# Fitting a helical minibinder to a MORN repeat protein

A cysteine lies in the middle of this binding site, on a surface made of β-strands. Valine, leucine and isoleucine side chains form a nonpolar patch around it, bordered by serines, arginines and acidic residues. The surface belongs to our target, a MORN repeat protein from Kribbella, and the sequence used here may be just one domain of it.

Target sequence: MTAAAQEPLAPDVDGAWFRLEVEDPAAGAPYGQYHREDDLIWAEFYAGGALRSGRLVGHLRPDGSFDAAYCLIGATGELISGECHSVPEFDAQGNIRITDHFRRSDGTTGTSHIRQIPAPVREA

Starting binder, 71 residues with three helices: GELPPVSDAQLESVKNEFLRKLKRAFKDDPEQEARIREAFAELEKSVSKEQFAAALIAFRELLEEYLAARQ

Predicted complex (target, then binder):
């Protein structure tokens, strides 16, 4: 092996839990768990804010970013879908923050951020 | 964990069931149905049969949840 300098590695999202960054945290925000196996990415999203549930599937690029399709059920039962390009990076505390560059089915585009949280605990 | 083995016939069945649900859920938005189909066609090239079947099933579960709420 001749790697004189190790290339920076993108974070591995496997098993990590995230919450959507929102302007008003008191309003609640969706959260979810990401999974990775080889180049496959998938995620389950859980209720918060305007979301009832969701799913994402995608595939890694060589640089550690990924392209995905998603479907969401909104809090009022509407189906929302789209595509995104997602870029995971470490924040200053070593947690993962994912920047999602999305395009919804109605043509709107935007950027959102999700930030790693501790795994949710089960309440007794 | 390890994913269960998937035969070619099983994969075809899972793909067909997924496509039927996708068409139903997006009957009023055929452009978005096509974008999702394209995304899964690309995913199929990048993962194993077992991984692809799992991805199809996971996404189909959401579609089924949506469709059931409309019944």
């Amino acid at each position: 092996m001749t790697a004189a300098a190790q290339e920076p590695l993108a974070p591995d999202v496997d098993g990590a839990w995230f919450r959507l960054e929102v302007e008003d945290p008191a309003a609640g925000a969706p959260y979810g768990q990401y999974h990775r196996e080889d180049d496959l990415i998938w995620a389950e999203f859980y209720a918060g804010g305007a979301l009832r549930s969701g799913r994402l599937v995608g595939h890694l690029r060589p640089d550690g970013s990924f392209d995905a399709a998603y479907c969401l059920i909104g809090a009022t039962g509407e189906l929302i879908s789209g595509e995104c390009h997602s870029v995971p990076e470490f924040d200053a505390q070593g947690n993962i923050r994912i920047t999602d560059h999305f395009r919804r089915s109605d043509g709107t585009t935007g950027t959102s951020h999700i930030r790693q949280i501790p795994a949710p605990v089960r309440e007794a | 964990g390890e994913l269960p083995p998937v035969s070619d016939a099983q994969l075809e069945s899972v793909k067909n069931e997924f496509l039927r649900k996708l068409k139903r859920a997006f009957k009023d938005d055929p452009e978005q149905e096509a974008r999702i189909r394209e995304a899964f066609a690309e995913l199929e090239k990048s993962v194993s049969k077992e991984q692809f079947a799992a991805a199809l099933i996971a996404f189909r579960e959401l579609l089924e949840e949506y469709l059931a709420a409309r019944q």

Every structure and outcome below is a computational prediction, and none comes from an experiment. Each variant makes one edit to the parent sequence, meaning the best design so far, and is compared with it. An edit is carried forward only if it improves on that parent.

## 1. E61→K

E61, on the binder's third helix, forms a salt bridge with target R55, and lysine reverses its charge. Predicted affinity falls. The variant cannot be placed on the target with confidence, plausibly because an attraction to R55 has become a repulsion.

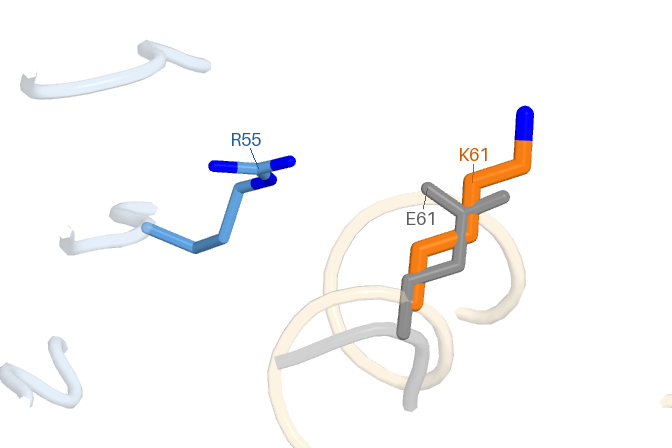
Binder edit E61→K beside target R55, with the old side chain in gray, the new one in orange and target residues in blue. Only one of the repeated predictions is pictured each time, with dashes for its possible hydrogen bonds; a bond that most other predictions lack is treated as absent in the text.

## 2. Q51→Y

Binder Q51, early in helix 3, hydrogen-bonds to the backbone of target E37 and rests against L40. With tyrosine here, computed binding is about the same, so glutamine stays.

The tyrosine touches E37 and hydrogen-bonds to it. Elsewhere, binder F59 gains contact with target R55, while binder R35 loses its salt bridge to target E83. These changes may roughly cancel.

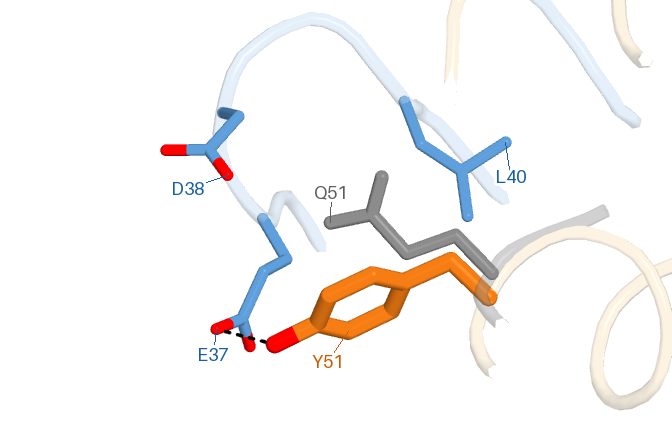
Q51→Y with target E37, D38 and L40.

## 3. L62→E

On helix 3, binder L62 lies across target S53, G54, R55, C71 and I73. The glutamate variant is predicted to bind more weakly, and its position on the target is uncertain. Although R55 offers a positive charge nearby, stripping water from a carboxylate beside C71 and I73 probably costs too much.

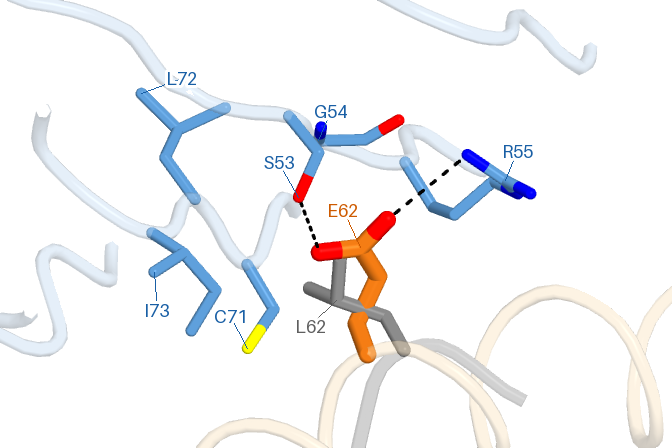
L62→E among target S53, R55, C71 and I73.

## 4. L3→E

L3, in the binder's N-terminal loop, only grazes target E37. When it becomes glutamate, computed binding goes down. No reliable arrangement of the complex emerges, so repulsion between the new acid and E37 is only a possible explanation.

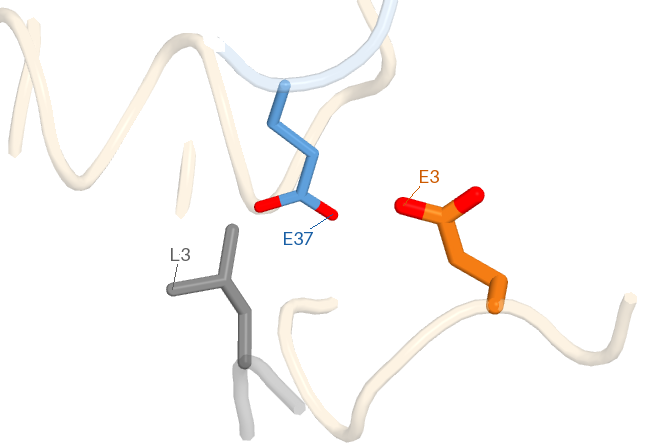
L3→E near target E37, with the variant laid onto the earlier design's pose.

## 5. E65→S

Binder E65 reaches from helix 3 to hydrogen-bond with target S53 and lean against I73. Shortening it to serine gives a variant that is inferior by the score, with no dependable binding geometry. Serine can form hydrogen bonds too, but it likely lacks the reach for either partner.

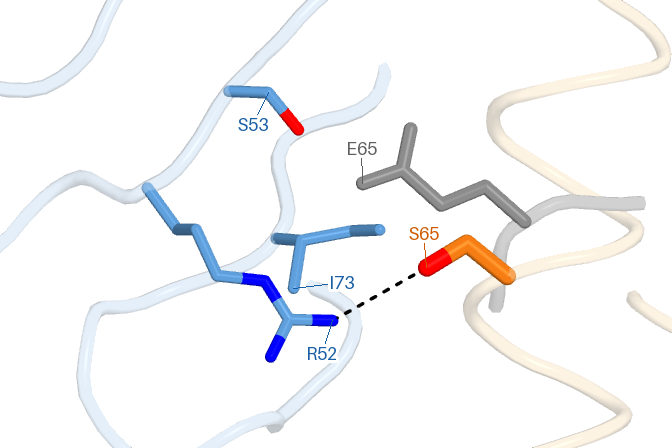
E65→S with target R52, S53 and I73.

## 6. A39→K

A39, on the binder's second helix, makes only marginal contact with target A69. With lysine in its place, predicted affinity rises.

K39 lies against A69 and forms a salt bridge with target E83. Lysine seems suited to this border, where its long hydrocarbon stem can cover a nonpolar residue while its charged tip stays in polar surroundings. The edit joins the parent sequence.

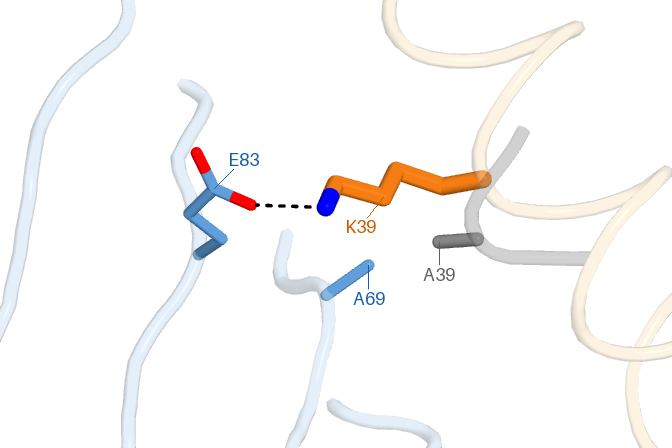
A39→K with target A69 and E83.

## 7. F40→N

Next along helix 2, binder F40 presses against target V57. The edit swaps its ring for asparagine's small amide, and the modelled interface deteriorates. The binder has no well-defined placement, which suggests that V57 needs a nonpolar partner here.

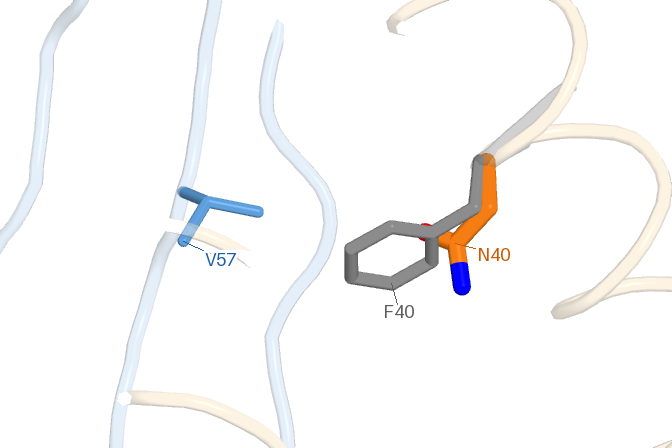
F40→N near target V57, with the variant superimposed on the earlier design's pose.

## 8. Q32→K

Binder Q32, on helix 2, hydrogen-bonds to target S81 and touches both S81 and S105. Changing it to lysine makes predicted affinity fall sharply.

The new contacts are too uncertain to describe. One possibility is that lysine gives up the amide's versatile hydrogen bonding while adding positive charge to a region that already holds target R103 and binder R35.

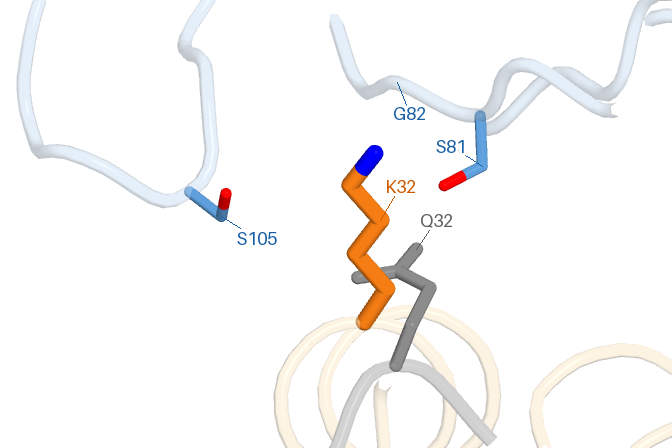
Q32→K with target S81, G82 and S105.

## 9. Q32→F

The same glutamine, bonded to target S81 and touching S105, now becomes phenylalanine. This variant is predicted to bind more weakly.

The ring meets target C71, S81, G82 and S105, but cannot keep the hydrogen bond. Binder R35 gains contact with target E83, and binder E65 a salt bridge to target R52. Meanwhile, binder Q51 loses its bond to the target's E37 backbone, and binder L62 leaves target L72. Both substitutions at position 32 suggest that a neutral, polar side chain fits best.

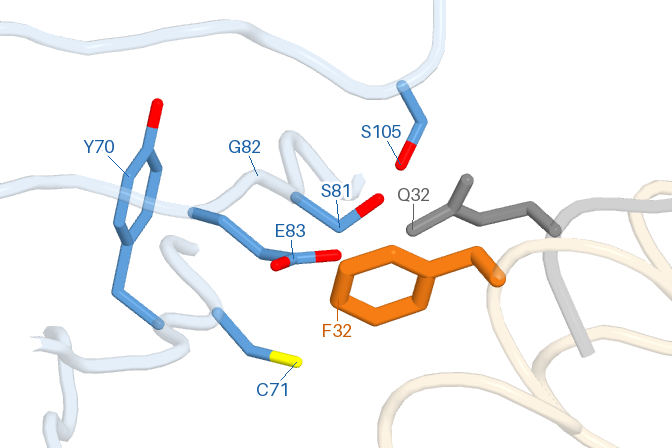
Q32→F with target C71, S81, G82 and S105.

## 10. A58→S

Binder A58, on helix 3, just brushes target R55. Serine adds a hydroxyl, and the modelled interface improves greatly.

The new hydrogen bond to R55 comes from the backbone of S58. Alanine has the same backbone atoms, so serine may act indirectly, by favoring a closer fit around the arginine. The parent sequence now carries K39 and S58.

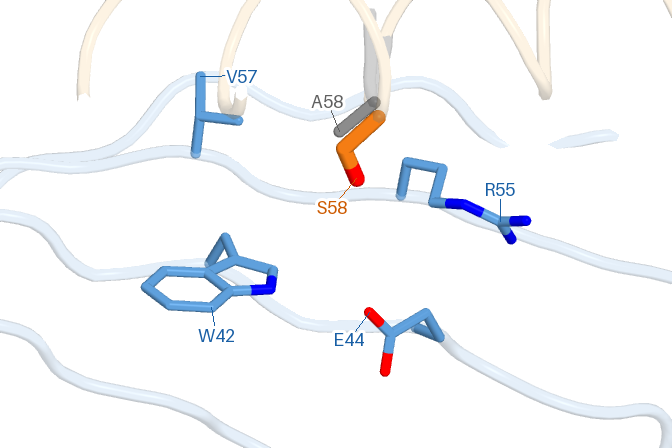
A58→S with target W42, E44, R55 and V57.

## 11. E61→M

Methionine replaces binder E61, the salt-bridge partner of target R55, with an uncharged side chain of similar length. Computed binding goes down.

M61 still lies against R55, and binder S58 gains a further hydrogen bond to that arginine, but the ion pair is gone. Together with the lysine result, this points to negative charge as the useful feature at position 61.

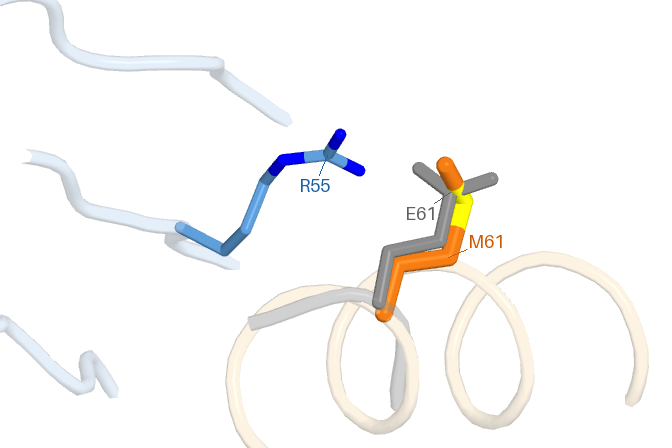
E61→M beside target R55.

## 12. Y66→V

Near the end of helix 3, binder Y66 covers target I73 and L79. The valine variant is far inferior by the score. V66 touches I73 but not L79, and binder F59 loses contact with target A69. A short, branched side chain probably cannot span this patch, and valine is also less comfortable in a helix.

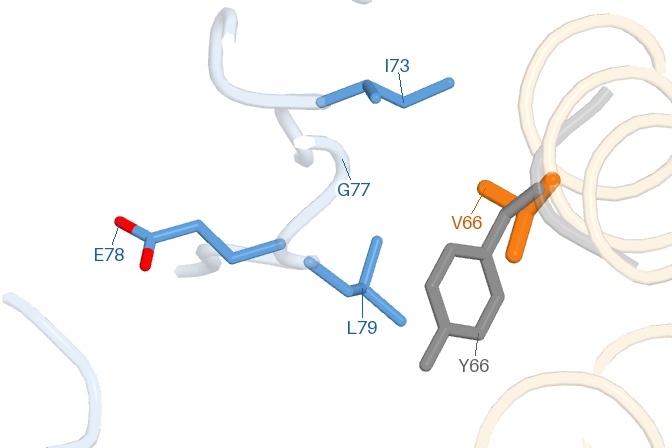
Y66→V with target I73, G77, E78 and L79.

## 13. A25→Y

A25, on the binder's first helix, sits at the very edge of contact with target L79. With tyrosine here, predicted affinity falls steeply, and the complex has no trustworthy geometry. The ring may be too large for the space, since a light contact does not necessarily mean there is room to fill.

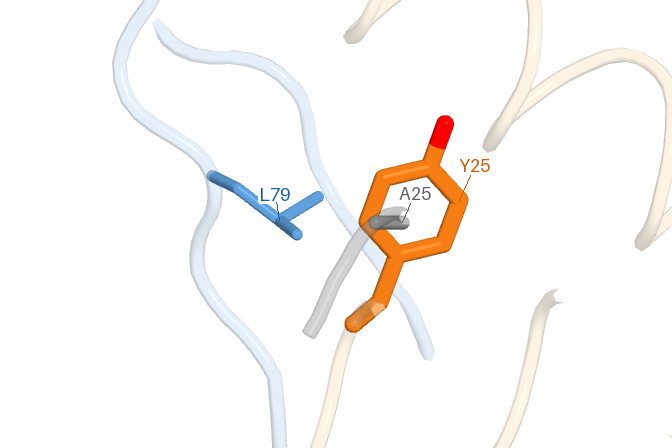
A25→Y beside target L79.

## 14. L62→F

In the current parent sequence, binder L62 touches target S53, G54, R55, C71, L72 and I73. Phenylalanine keeps the position nonpolar and adds bulk. The variant is predicted to bind much more weakly, and how it would dock is unclear. A rigid ring this close to the strands could hold helix 3 away from them.

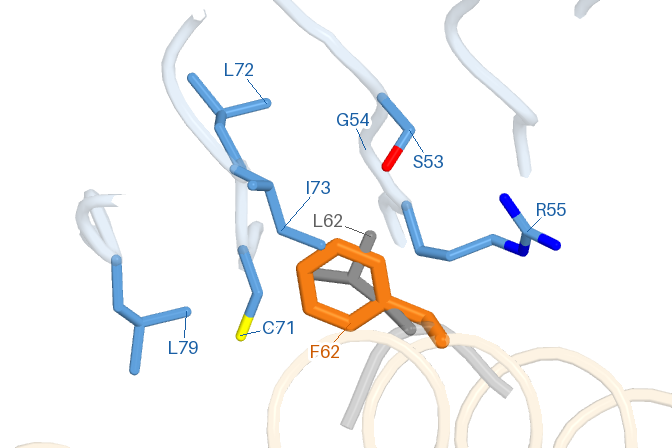
L62→F among target S53, R55, C71, I73 and L79.

## 15. F26→Q

Binder F26 extends from helix 1 to target C71, L79 and S81. Glutamine leaves predicted affinity essentially unchanged, and the parent sequence keeps phenylalanine.

Q26 hydrogen-bonds to S81, while binder Q32 loses its own bond to that serine. At target E83, binder R35 gains a contact and binder K39 loses its salt bridge. This edge of the site appears to accept more than one arrangement of partners.

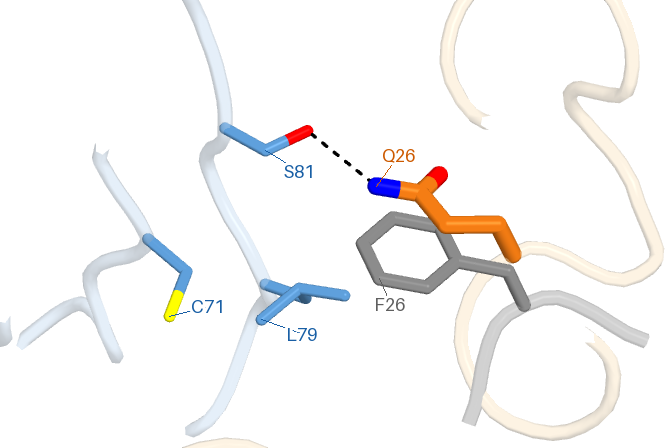
F26→Q with target C71, L79 and S81.

## 16. Y66→L

Binder Y66, lying over target I73 and L79, is changed to leucine. The modelled interface deteriorates markedly.

L66 reaches both residues, yet binder S46, A55 and F59 lose their respective contacts with target H59, V57 and A69. As with valine, the losses extend beyond the edited position, so tyrosine's size and shape may help seat the whole binder.

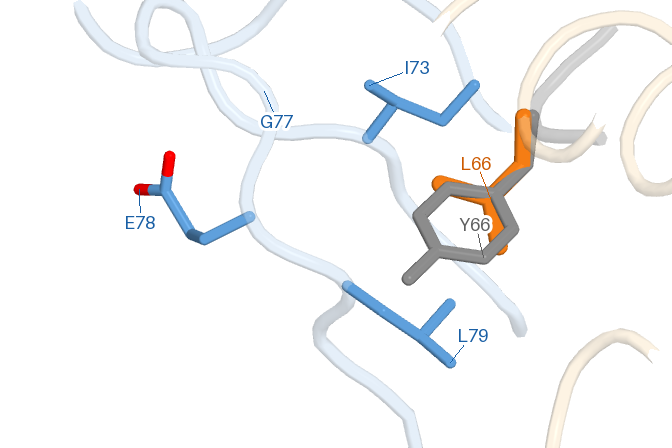
Y66→L with target I73, G77, E78 and L79.

## 17. L62→G

Glycine removes the side chain of binder L62, which spans target S53 to R55 and C71 to I73. This variant is predicted to bind more tightly, and G62 joins K39 and S58 in the parent sequence.

G62 hardly meets R55, C71 and I73, but other binder residues engage. L63 settles against target C71, S58 adds a hydrogen bond to target R55, and Q32 gains one to target E83. In exchange, binder F26 leaves C71, binder K39 loses its salt bridge to E83, and binder Q51 loses its bond to the target's E37 backbone.

Glycine usually destabilizes helices, but here it may let helix 3 sit closer to the sheet. That would also fit the setbacks with glutamate and phenylalanine, which both take up room.

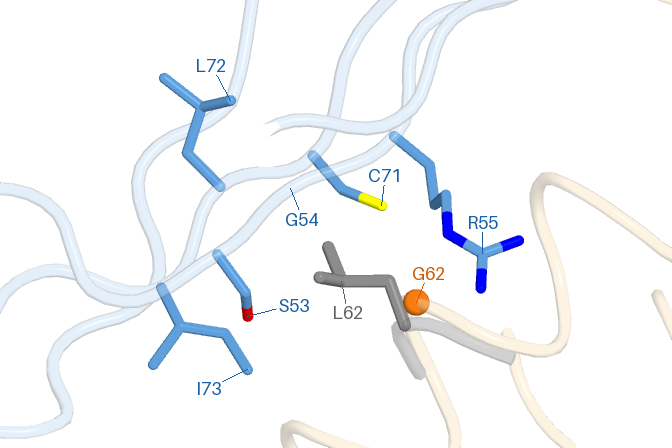
L62→G among target S53, R55, C71 and I73.

## 18. L43→M

Binder L43, on helix 2, nestles against target L40 and H59. With methionine, computed binding goes down substantially.

M43 contacts target V57 and G58 instead. Binder Q51 and A55 lose touch with target L40 and V57 respectively, and binder Q32 loses its bond to target E83. The longer, unbranched chain seems to settle in a different spot and disturb the fit around it.

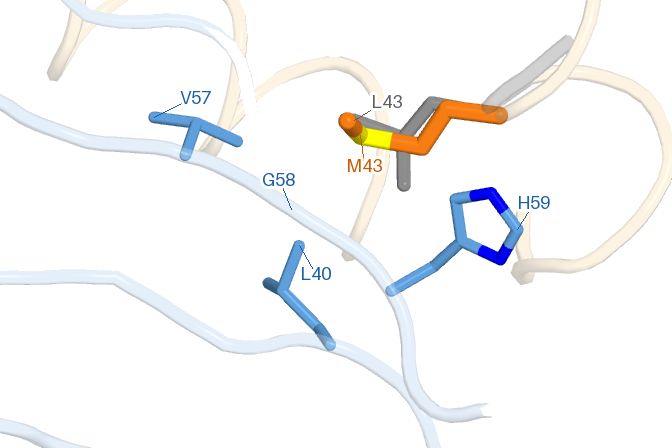
L43→M with target L40, V57, G58 and H59.

## 19. Q51→R

Binder Q51 now hydrogen-bonds to target D38 and rests on L40. Arginine at this position is far inferior by the score.

R51 lies against target E37 and forms a salt bridge with it, in place of glutamine's contacts. An exposed ion pair may be poor compensation. Still, tyrosine also turned to E37 in an earlier parent without a penalty, so the contacts do not fully explain the drop.

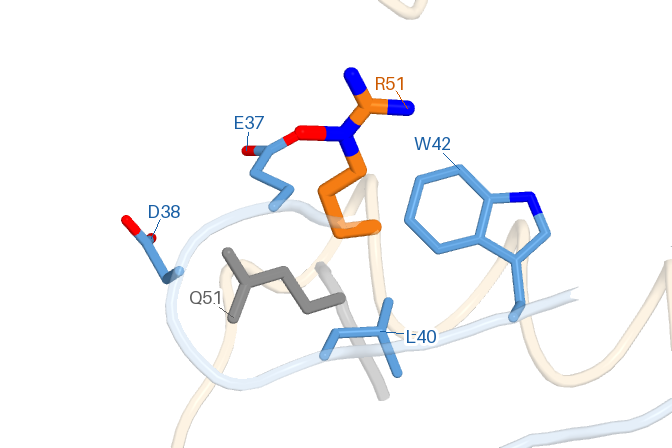
Q51→R with target E37, D38, L40 and W42.

## What this target wants from a binder

The best design combines A39→K, A58→S and L62→G. Its predicted affinity is far higher than that of the starting binder, and its interface is modelled with confidence.

Final sequence: GELPPVSDAQLESVKNEFLRKLKRAFKDDPEQEARIREKFAELEKSVSKEQFAAALISFREGLEEYLAARQ

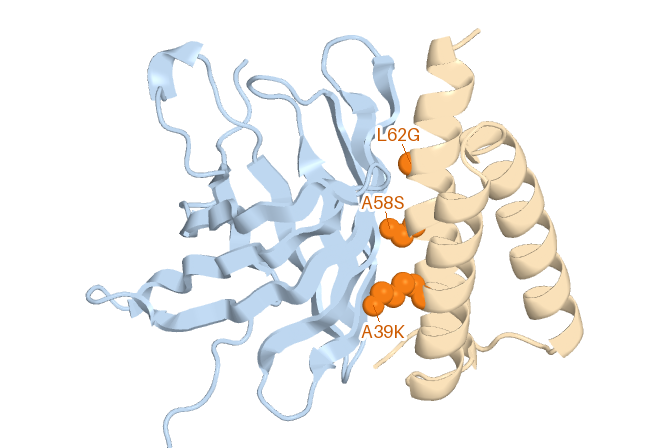
The whole final complex, with the target in pale blue, the binder in pale orange and side chains that differ from the start as orange spheres.

The predictions favor well-fitted nonpolar cover for the target's strands: binder F40 on V57, L43 on L40 and H59, and Y66 across I73 and L79. Binder F59 and L63 cover the central C71, though neither was edited. Shape appears to count, since methionine at 43 and valine or leucine at 66 fare much worse despite being nonpolar.

Where helix 3 passes target R55, the predictions prefer small binder residues, serine at 58 and glycine at 62, with a negative charge at 61. Around the rim they favor glutamate at 65 to reach target S53, lysine at 39 over target A69, and glutamine at 32, which ends up hydrogen-bonded to target S81, E83 and R103. Binder positions 26 and 51 allow some latitude, tolerating glutamine and tyrosine respectively in the parents where they were tried.

The changes to avoid, by these predictions, are added bulk at binder positions 25 and 62, acids at 3 and 62, a small polar residue at 40 or 65, phenylalanine at 32, and positive charge at 32, 51 or 61. On this surface, computed binding seems to depend more on how the helices sit as a whole than on any one added contact.